Side-chain changes in a nanobody against an AMMECR1 domain-containing protein

Target, from Spirochaetaceae: MVCRALRRELLGYSRGLLEESLLGVPAPPLPRGDALLEEKRGLFVTLRLQGALRGCIGRIVAEVALPETLRHCTLEAAFGDRRFSPLTGEELSMLTIEHSLLSPPRPLAKAENLRLGVDGVIFSLGGARSVFLPEVALEQGWDTRALLEALARKAGLSPRAWRDSGARFQVFQTCHYGEDDRG

Starting nanobody: QVQLVESGGGSVQAGGSLRLSCAASGSVSRIIAMAWFRQAPGKGREGVAVIGSVAYEADAVKGRFTISQDNAKNTLYLQMNSLKPEDTAMYYCAADVTGPGNWFEDGGLLFDYWGQGTQVTVSS

Computed backbone of the complex, before any changes:
Amino acid sequence: MVCRALRRELLGYSRGLLEESLLGVPAPPLPRGDALLEEKRGLFVTLRLQGALRGCIGRIVAEVALPETLRHCTLEAAFGDRRFSPLTGEELSMLTIEHSLLSPPRPLAKAENLRLGVDGVIFSLGGARSVFLPEVALEQGWDTRALLEALARKAGLSPRAWRDSGARFQVFQTCHYGEDDRG
Amino acid sequence: QVQLVESGGGSVQAGGSLRLSCAASGSVSRIIAMAWFRQAPGKGREGVAVIGSVAYEADAVKGRFTISQDNAKNTLYLQMNSLKPEDTAMYYCAADVTGPGNWFEDGGLLFDYWGQGTQVTVSS
Repeated sequence: MVCRALRRELLGYSRGLLEESLLGVPAPPLPRGDALLEEKRGLFVTLRLQGALRGCIGRIVAEVALPETLRHCTLEAAFGDRRFSPLTGEELSMLTIEHSLLSPPRPLAKAENLRLGVDGVIFSLGGARSVFLPEVALEQGWDTRALLEALARKAGLSPRAWRDSGARFQVFQTCHYGEDDRG
Repeated sequence: QVQLVESGGGSVQAGGSLRLSCAASGSVSRIIAMAWFRQAPGKGREGVAVIGSVAYEADAVKGRFTISQDNAKNTLYLQMNSLKPEDTAMYYCAADVTGPGNWFEDGGLLFDYWGQGTQVTVSS
């Protein structure tokens, strides 16, 4: 759970990083004062320009503490998302910033216990790996079986590979928030 | 609800050219970006090129491969020139509808729709 004050601080940090990069103002102060800031959390940063996607970069599993992961993902969403040209200073006033903060992935013993719309899922079998974020199954209209078959297919395997005795699943949840939230 | 079908693969000698096509059908208006990935035997899947609001080709193929699309036909292309034996791989078309653009670092881990692949073989 991310309290509203921390959400505002994290969003402010993302915006401050973009302002530093694009406008040449001083770096934003590091977020402080919450135990979550020391955690290695997966995170996605989404940039929207007047409602339309402008960039989105993230990590499912982080190797460094939250502020550094946030810094990397913010800058990459703005300047390293190859689907778009680099963000410009002129766009900054029309931009909105959103975050999706991931819980640490944990093993799921039975694939059928996956909760549609709640769990993101990571599938692995041998060297093959795939993932879907929590909202994907609902957006696609999939039931659990369809999701698991799509997950196996996305890993480059037969749709039935999710049933293999070597198949492993991890799940995570997301907390989504943004600058347009009332908070 | 998006279907992708690749074509245009085949065998060619080094220095030759091929043009890959990917026909998209279904809910195509929801597509944010389309991309080509490739996977050589025994290797991980890697990004080759992506087109969203702009086009980008990976460093390994820049100057030799060009991604393009024809929106009227919902068709993605990859023009491959000056082919080398190391370009030998199964080539996949992929489409992004929902999300994140981490395509280079994760082998397309977060692209949601994939074609069946088309084989490109480049002999010495």

The target site includes a loop bearing R82, R83 and F84, strands bearing F44, C56, R59 and R129, and helices bearing E135, Q140 and K154. The binder meets it mainly through CDR2 and CDR3. Numbering is sequential along each chain, not by an antibody scheme. All structures and outcomes are computed, with no experimental confirmation. Each variant is made from and compared with the reference, the best design so far.

1. Q: Binder P100, in CDR3, rests on target F44, C56 and L133. Does P to K at position 100 make the binder stick better? A: No, predicted binding stays roughly level, and the reference stands. Lysine touches the same residues, so its hydrocarbon stem probably substitutes for the proline ring.

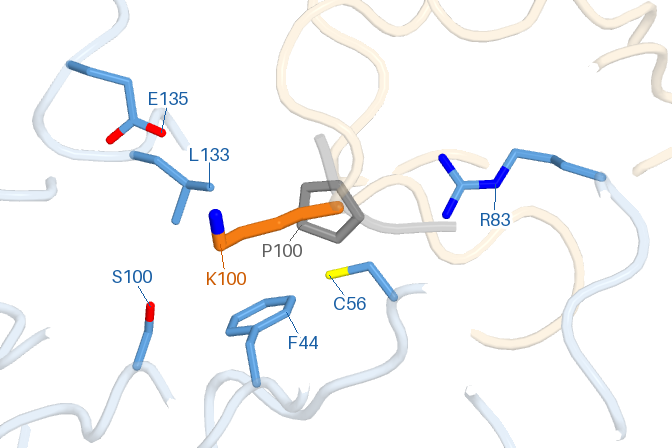
P to K at position 100, with the old side chain gray, the new one orange and target residues, including F44, C56 and L133, blue. Only one of the repeated predictions is pictured each time, with dashes for its possible hydrogen bonds; the description keeps to bonds found in a majority of the models.

2. Q: Binder S53 (CDR2) hydrogen-bonds to target R83 and touches F84. In CDR3, F104 meets target R82, and L109 meets target S130, V131 and K154. Do S to T at position 53, F to G at 104 and L to G at 109 compromise binding? A: Yes, predicted binding is severely compromised, and the changes are dropped. No reliable pose emerges. The glycines may remove packing and slacken CDR3, but no change is isolated.

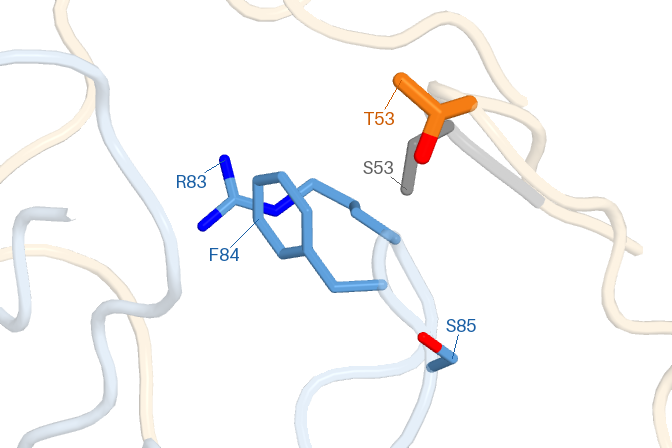
S to T at position 53, overlaid on the reference pose beside target R83, F84 and S85.

3. Q: Binder D112 (CDR3) touches target F132 and pairs with K154. Would D to S at position 112, with F to Y at 104 and L to S at 109, tighten or loosen the grip? A: Loosen it, by prediction, so the reference stands. Y104 trades target R82 for a hydrogen bond to E76, and the serines give up packing and the K154 salt bridge. These losses probably outweigh contacts gained elsewhere.

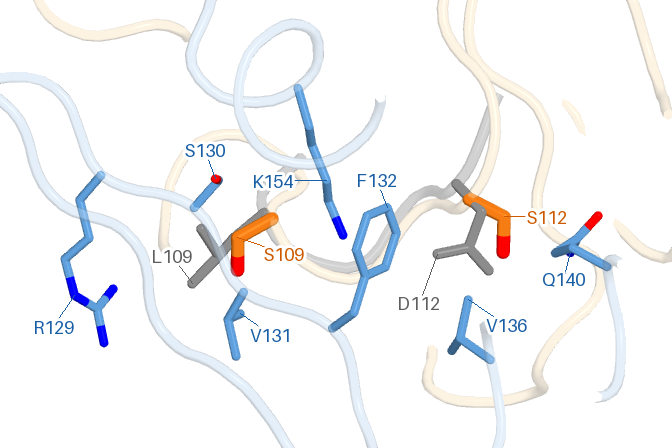
D to S at position 112 and L to S at 109, with target V131, F132 and K154.

4. Q: Binder G101 (CDR3) shares a backbone hydrogen bond with target C56. Is G to A at position 101 predicted to strengthen binding? A: No, it appears to weaken binding and is dropped. That bond disappears, as does packing on target V131 and F132. The added methyl may distort the loop.

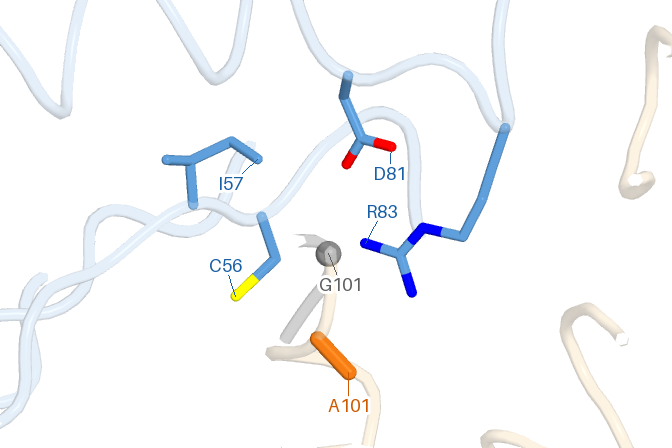
G to A at position 101, near target C56 and R83.

5. Q: Binder W103 (CDR3) lies against target R82. Does W to F at position 103 help the binder stick? A: Yes, predicted binding improves, and this becomes the reference. Phenylalanine makes no consistent target contact, so the contacts leave the gain unexplained.

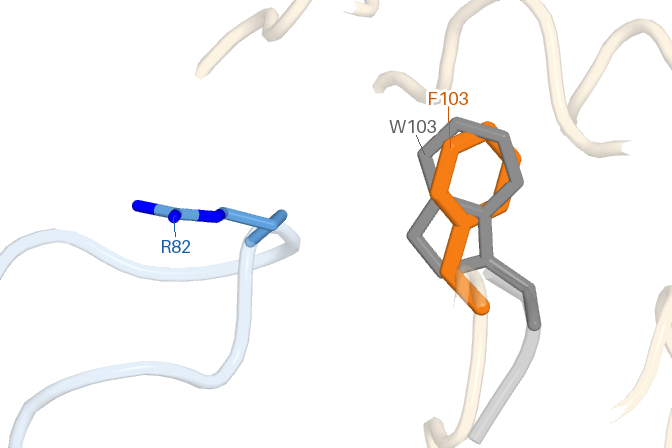
W to F at position 103, with target R82.

6. Q: Binder V50 (CDR2) touches target R82, while S53 and G101 bond to target R83 and C56, respectively. Do V to P at position 50, S to D at 53 and G to A at 101 compromise binding? A: Yes, predicted binding falls sharply, and none is kept. The binder cannot be placed with confidence. Proline or aspartate may disturb CDR2, adding to the cost seen with alanine alone.

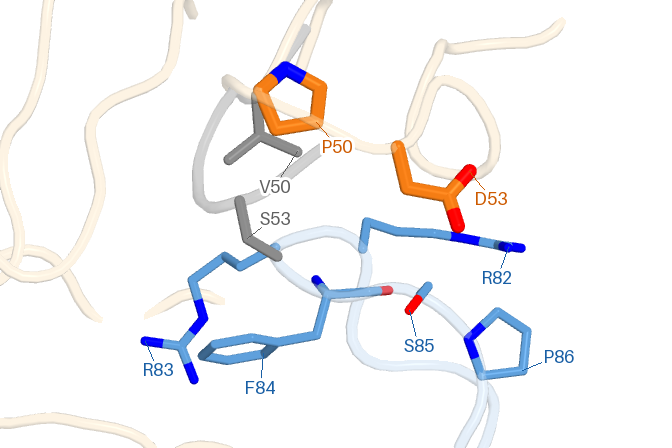
S to D at position 53 and V to P at 50, overlaid on the reference pose near target R82, R83 and F84.

7. Q: Binder Y113 (CDR3) leans on target Q140 and hydrogen-bonds to it. Would Y to A at position 113 tighten or loosen the grip? A: Likely neither, by prediction, so tyrosine stays. Alanine only grazes Q140. New contacts may compensate, with binder V2 bonding to target Q140 and binder T98 touching target E135.

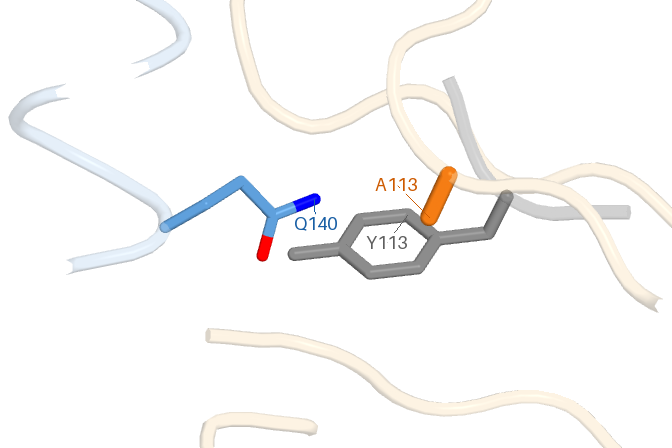
Y to A at position 113, beside target Q140.

8. Q: Binder P100 sits on the target's F44 patch, G101 bonds to target C56, and D112 pairs with target K154. Is a variant with P to R at position 100, G to A at 101 and D to L at 112 predicted to bind more strongly? A: No, it appears comparable and is not kept. Arginine retains the packing, hydrogen-bonds to target S100 and pairs with E135, while leucine meets target F132 and V136. These gains may offset the lost bonds to target C56, G58 and K154.

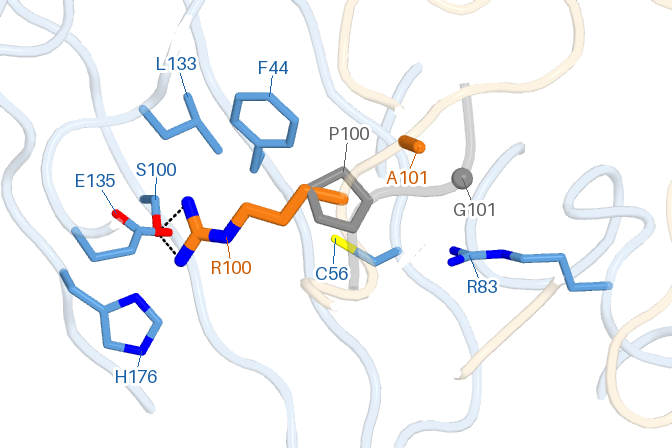
P to R at position 100 and G to A at 101, with target F44, C56, S100 and E135.

9. Q: Binder V50 rests against target R82. Does V to F at position 50 make the binder stick better? A: No, predicted binding is far worse, and valine stays. There is no dependable pose to interpret, but the ring may be too bulky for this position.

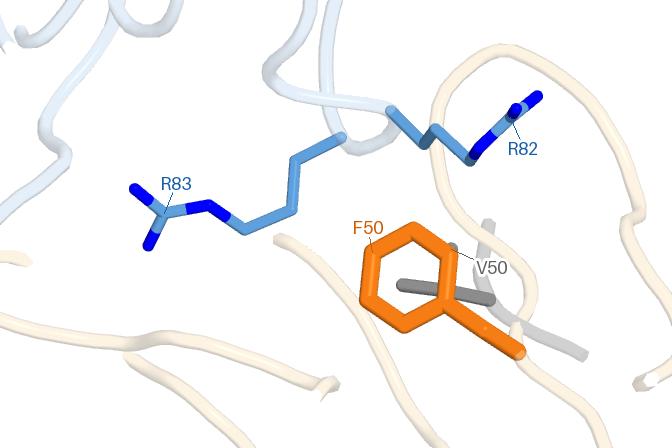
V to F at position 50, near target R82 and R83.

10. Q: In the binder's CDR1, R30 grazes target E139 and I32 touches target L53. N102 (CDR3) bonds to the backbone of target G58. Do R to K at position 30, I to L at 32 and N to H at 102 compromise binding? A: Yes, predicted binding suffers greatly, and all are dropped. The pose shifts, leaving K30 without a steady partner and L32 and H102 only brushing the target. Lost packing and hydrogen bonding may both contribute.

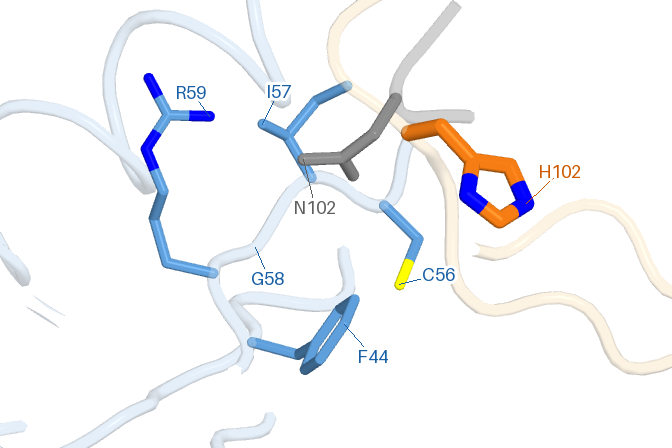
N to H at position 102, with target C56, I57 and G58.

11. Q: Binder E105 (CDR3) forms a salt bridge with target R59. Would E to Y at position 105 tighten or loosen the grip? A: Loosen it greatly, by prediction, so glutamate stays. Tyrosine finds no lasting partner, and the pose shifts, pulling binder V54 off target R83 and F84. The charge pair probably helps orient the binder.

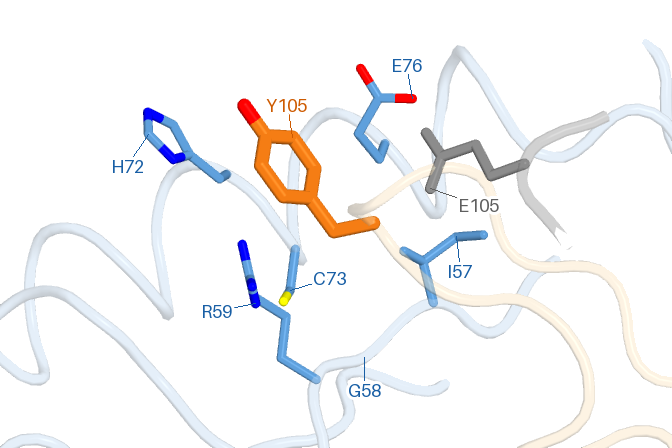
E to Y at position 105, with the reference binder overlaid on the variant's pose near target R59, H72 and E76.

12. Q: Binder Y113 meets target Q140 through both packing and a hydrogen bond. Is Y to F at position 113 predicted to strengthen binding? A: Yes, this variant appears to bind more strongly and becomes the reference. Phenylalanine lies against target Q140 and W142. Since alanine is also tolerated, the hydrogen bond seems dispensable, and the added aromatic contact may explain the gain.

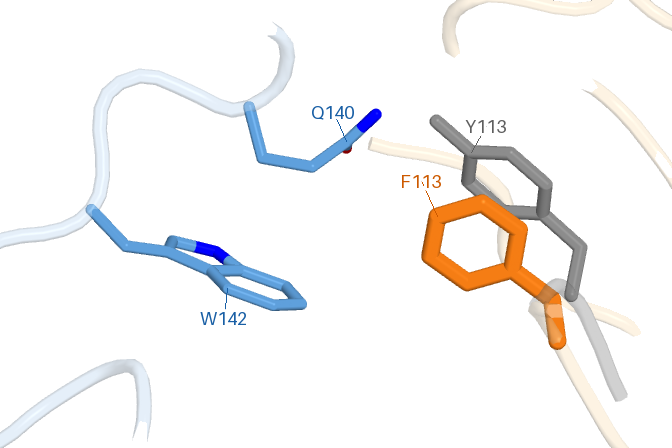
Y to F at position 113, beside target Q140 and W142.

13. Q: Binder L109 lies along target R129, S130 and V131, and its backbone bonds to K154. Does L to E at position 109 help the binder stick? A: No, predicted binding stays about where it was, and the reference stands. Glutamate pairs with target R129 and retains the V131 and K154 contacts. The salt bridge may only repay the cost of shedding water and losing some packing.

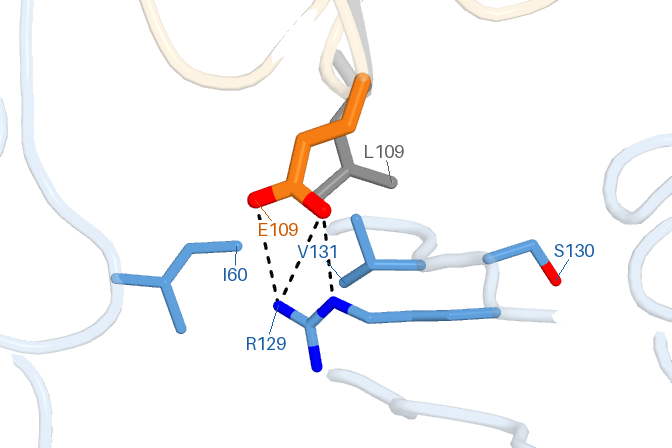
L to E at position 109, with target R129, S130 and V131.

14. Q: Binder P100, F104 and L109 touch the target around F44, R82 and R129, respectively. Do P to K at position 100, F to E at 104 and L to E at 109 compromise binding? A: They don't; predicted binding strengthens, and this becomes the reference. The new side chains form salt bridges with target E135, R82 and R129, respectively, so matching charges is the likely benefit. The changes at 100 and 109 are neutral alone, suggesting that either E104 or the combination matters. Binder G101 loses its bond to target C56, which therefore seems nonessential.

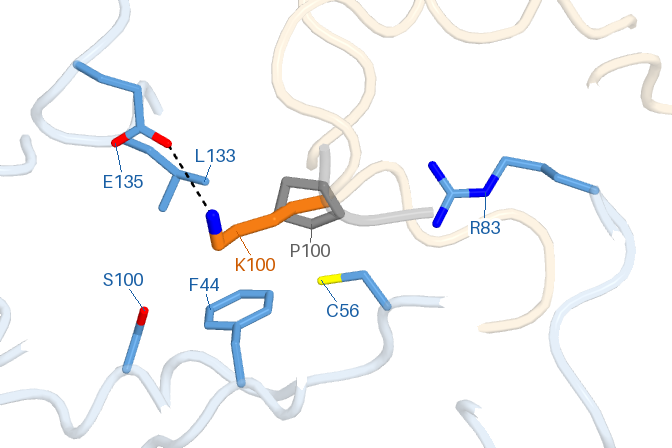
P to K at position 100, with target F44, L133 and E135.

15. Q: Binder K100 pairs with target E135, while F103 and E104 meet target R82. Would K to F at position 100, F to W at 103 and E to F at 104 tighten or loosen the grip? A: Loosen it greatly, by prediction, and the reference stands. F100 retains the packing, but both replaced charges lose their salt bridges, W103 only skims target I57, and binder E105 switches from target R59 to R82. Aromatic bulk seems a poor substitute for these charge pairs.

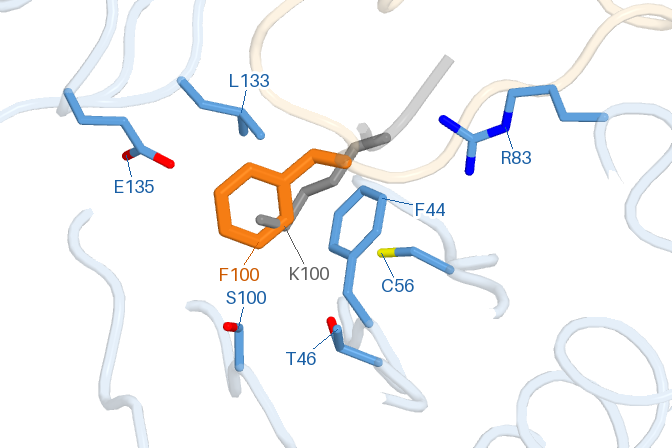
K to F at position 100, near target F44, C56, L133 and E135.

16. Q: Binder V54 (CDR2) bonds to the backbone of target R83 and touches F84. E104 pairs with target R82, and L110 (CDR3) covers target F44, I60 and L133. Is a variant with V to G at position 54, E to L at 104 and L to G at 110 predicted to bind more strongly? A: No, it appears far weaker and is dropped. L104 still touches target R82 but cannot form a salt bridge, and the glycines scarcely reach the target. Polar and hydrophobic losses probably both matter.

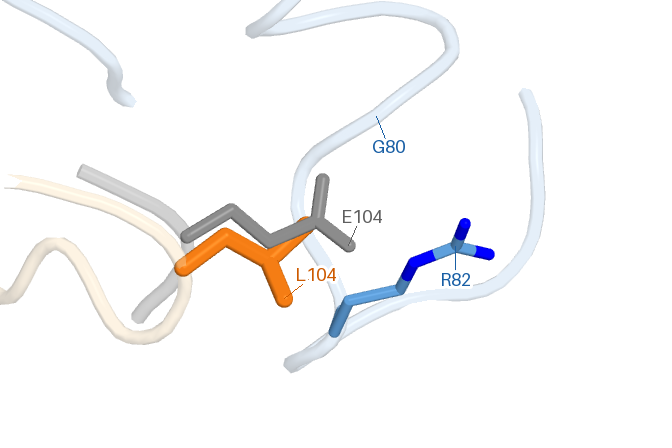
E to L at position 104, with target G80 and R82.

The best design is variant 14, predicted to bind far better than the start. It carries K100, F103, E104, E109 and F113: QVQLVESGGGSVQAGGSLRLSCAASGSVSRIIAMAWFRQAPGKGREGVAVIGSVAYEADAVKGRFTISQDNAKNTLYLQMNSLKPEDTAMYYCAADVTGKGNFEEDGGELFDFWGQGTQVTVSS

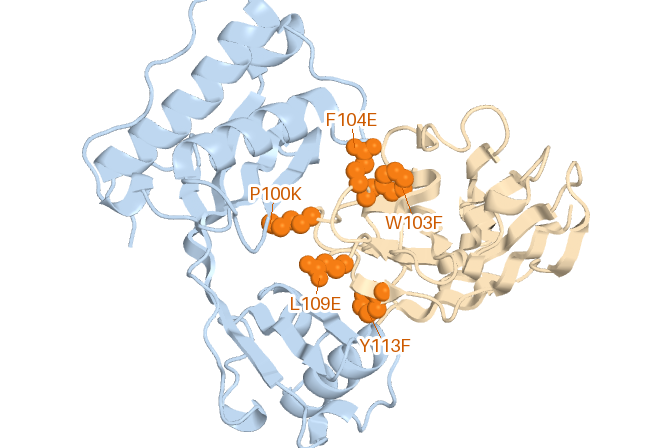
The final complex, with the target pale blue, the binder pale orange and side chains that differ from the start as orange spheres.

The predictions favor a binder that clasps the target's R82–F84 loop, using backbone bonds from S53 and V54, a salt bridge from D96 and a compact valine at 50. In CDR3 they favor a combination of matched charges: glutamates at 104, 105 and 109 face target R82, R59 and R129, while a long, positive side chain at 100 lies across target F44 and L133 to reach E135. Binder L110 supplies hydrophobic packing, and phenylalanine is preferred at 103 and 113.

They disfavor a bulky ring at binder position 50, tyrosine at 105 and an uncompensated alanine at 101. Less certainly, because the changes come in groups, they also disfavor trading packing side chains for glycine or paired charges for aromatics.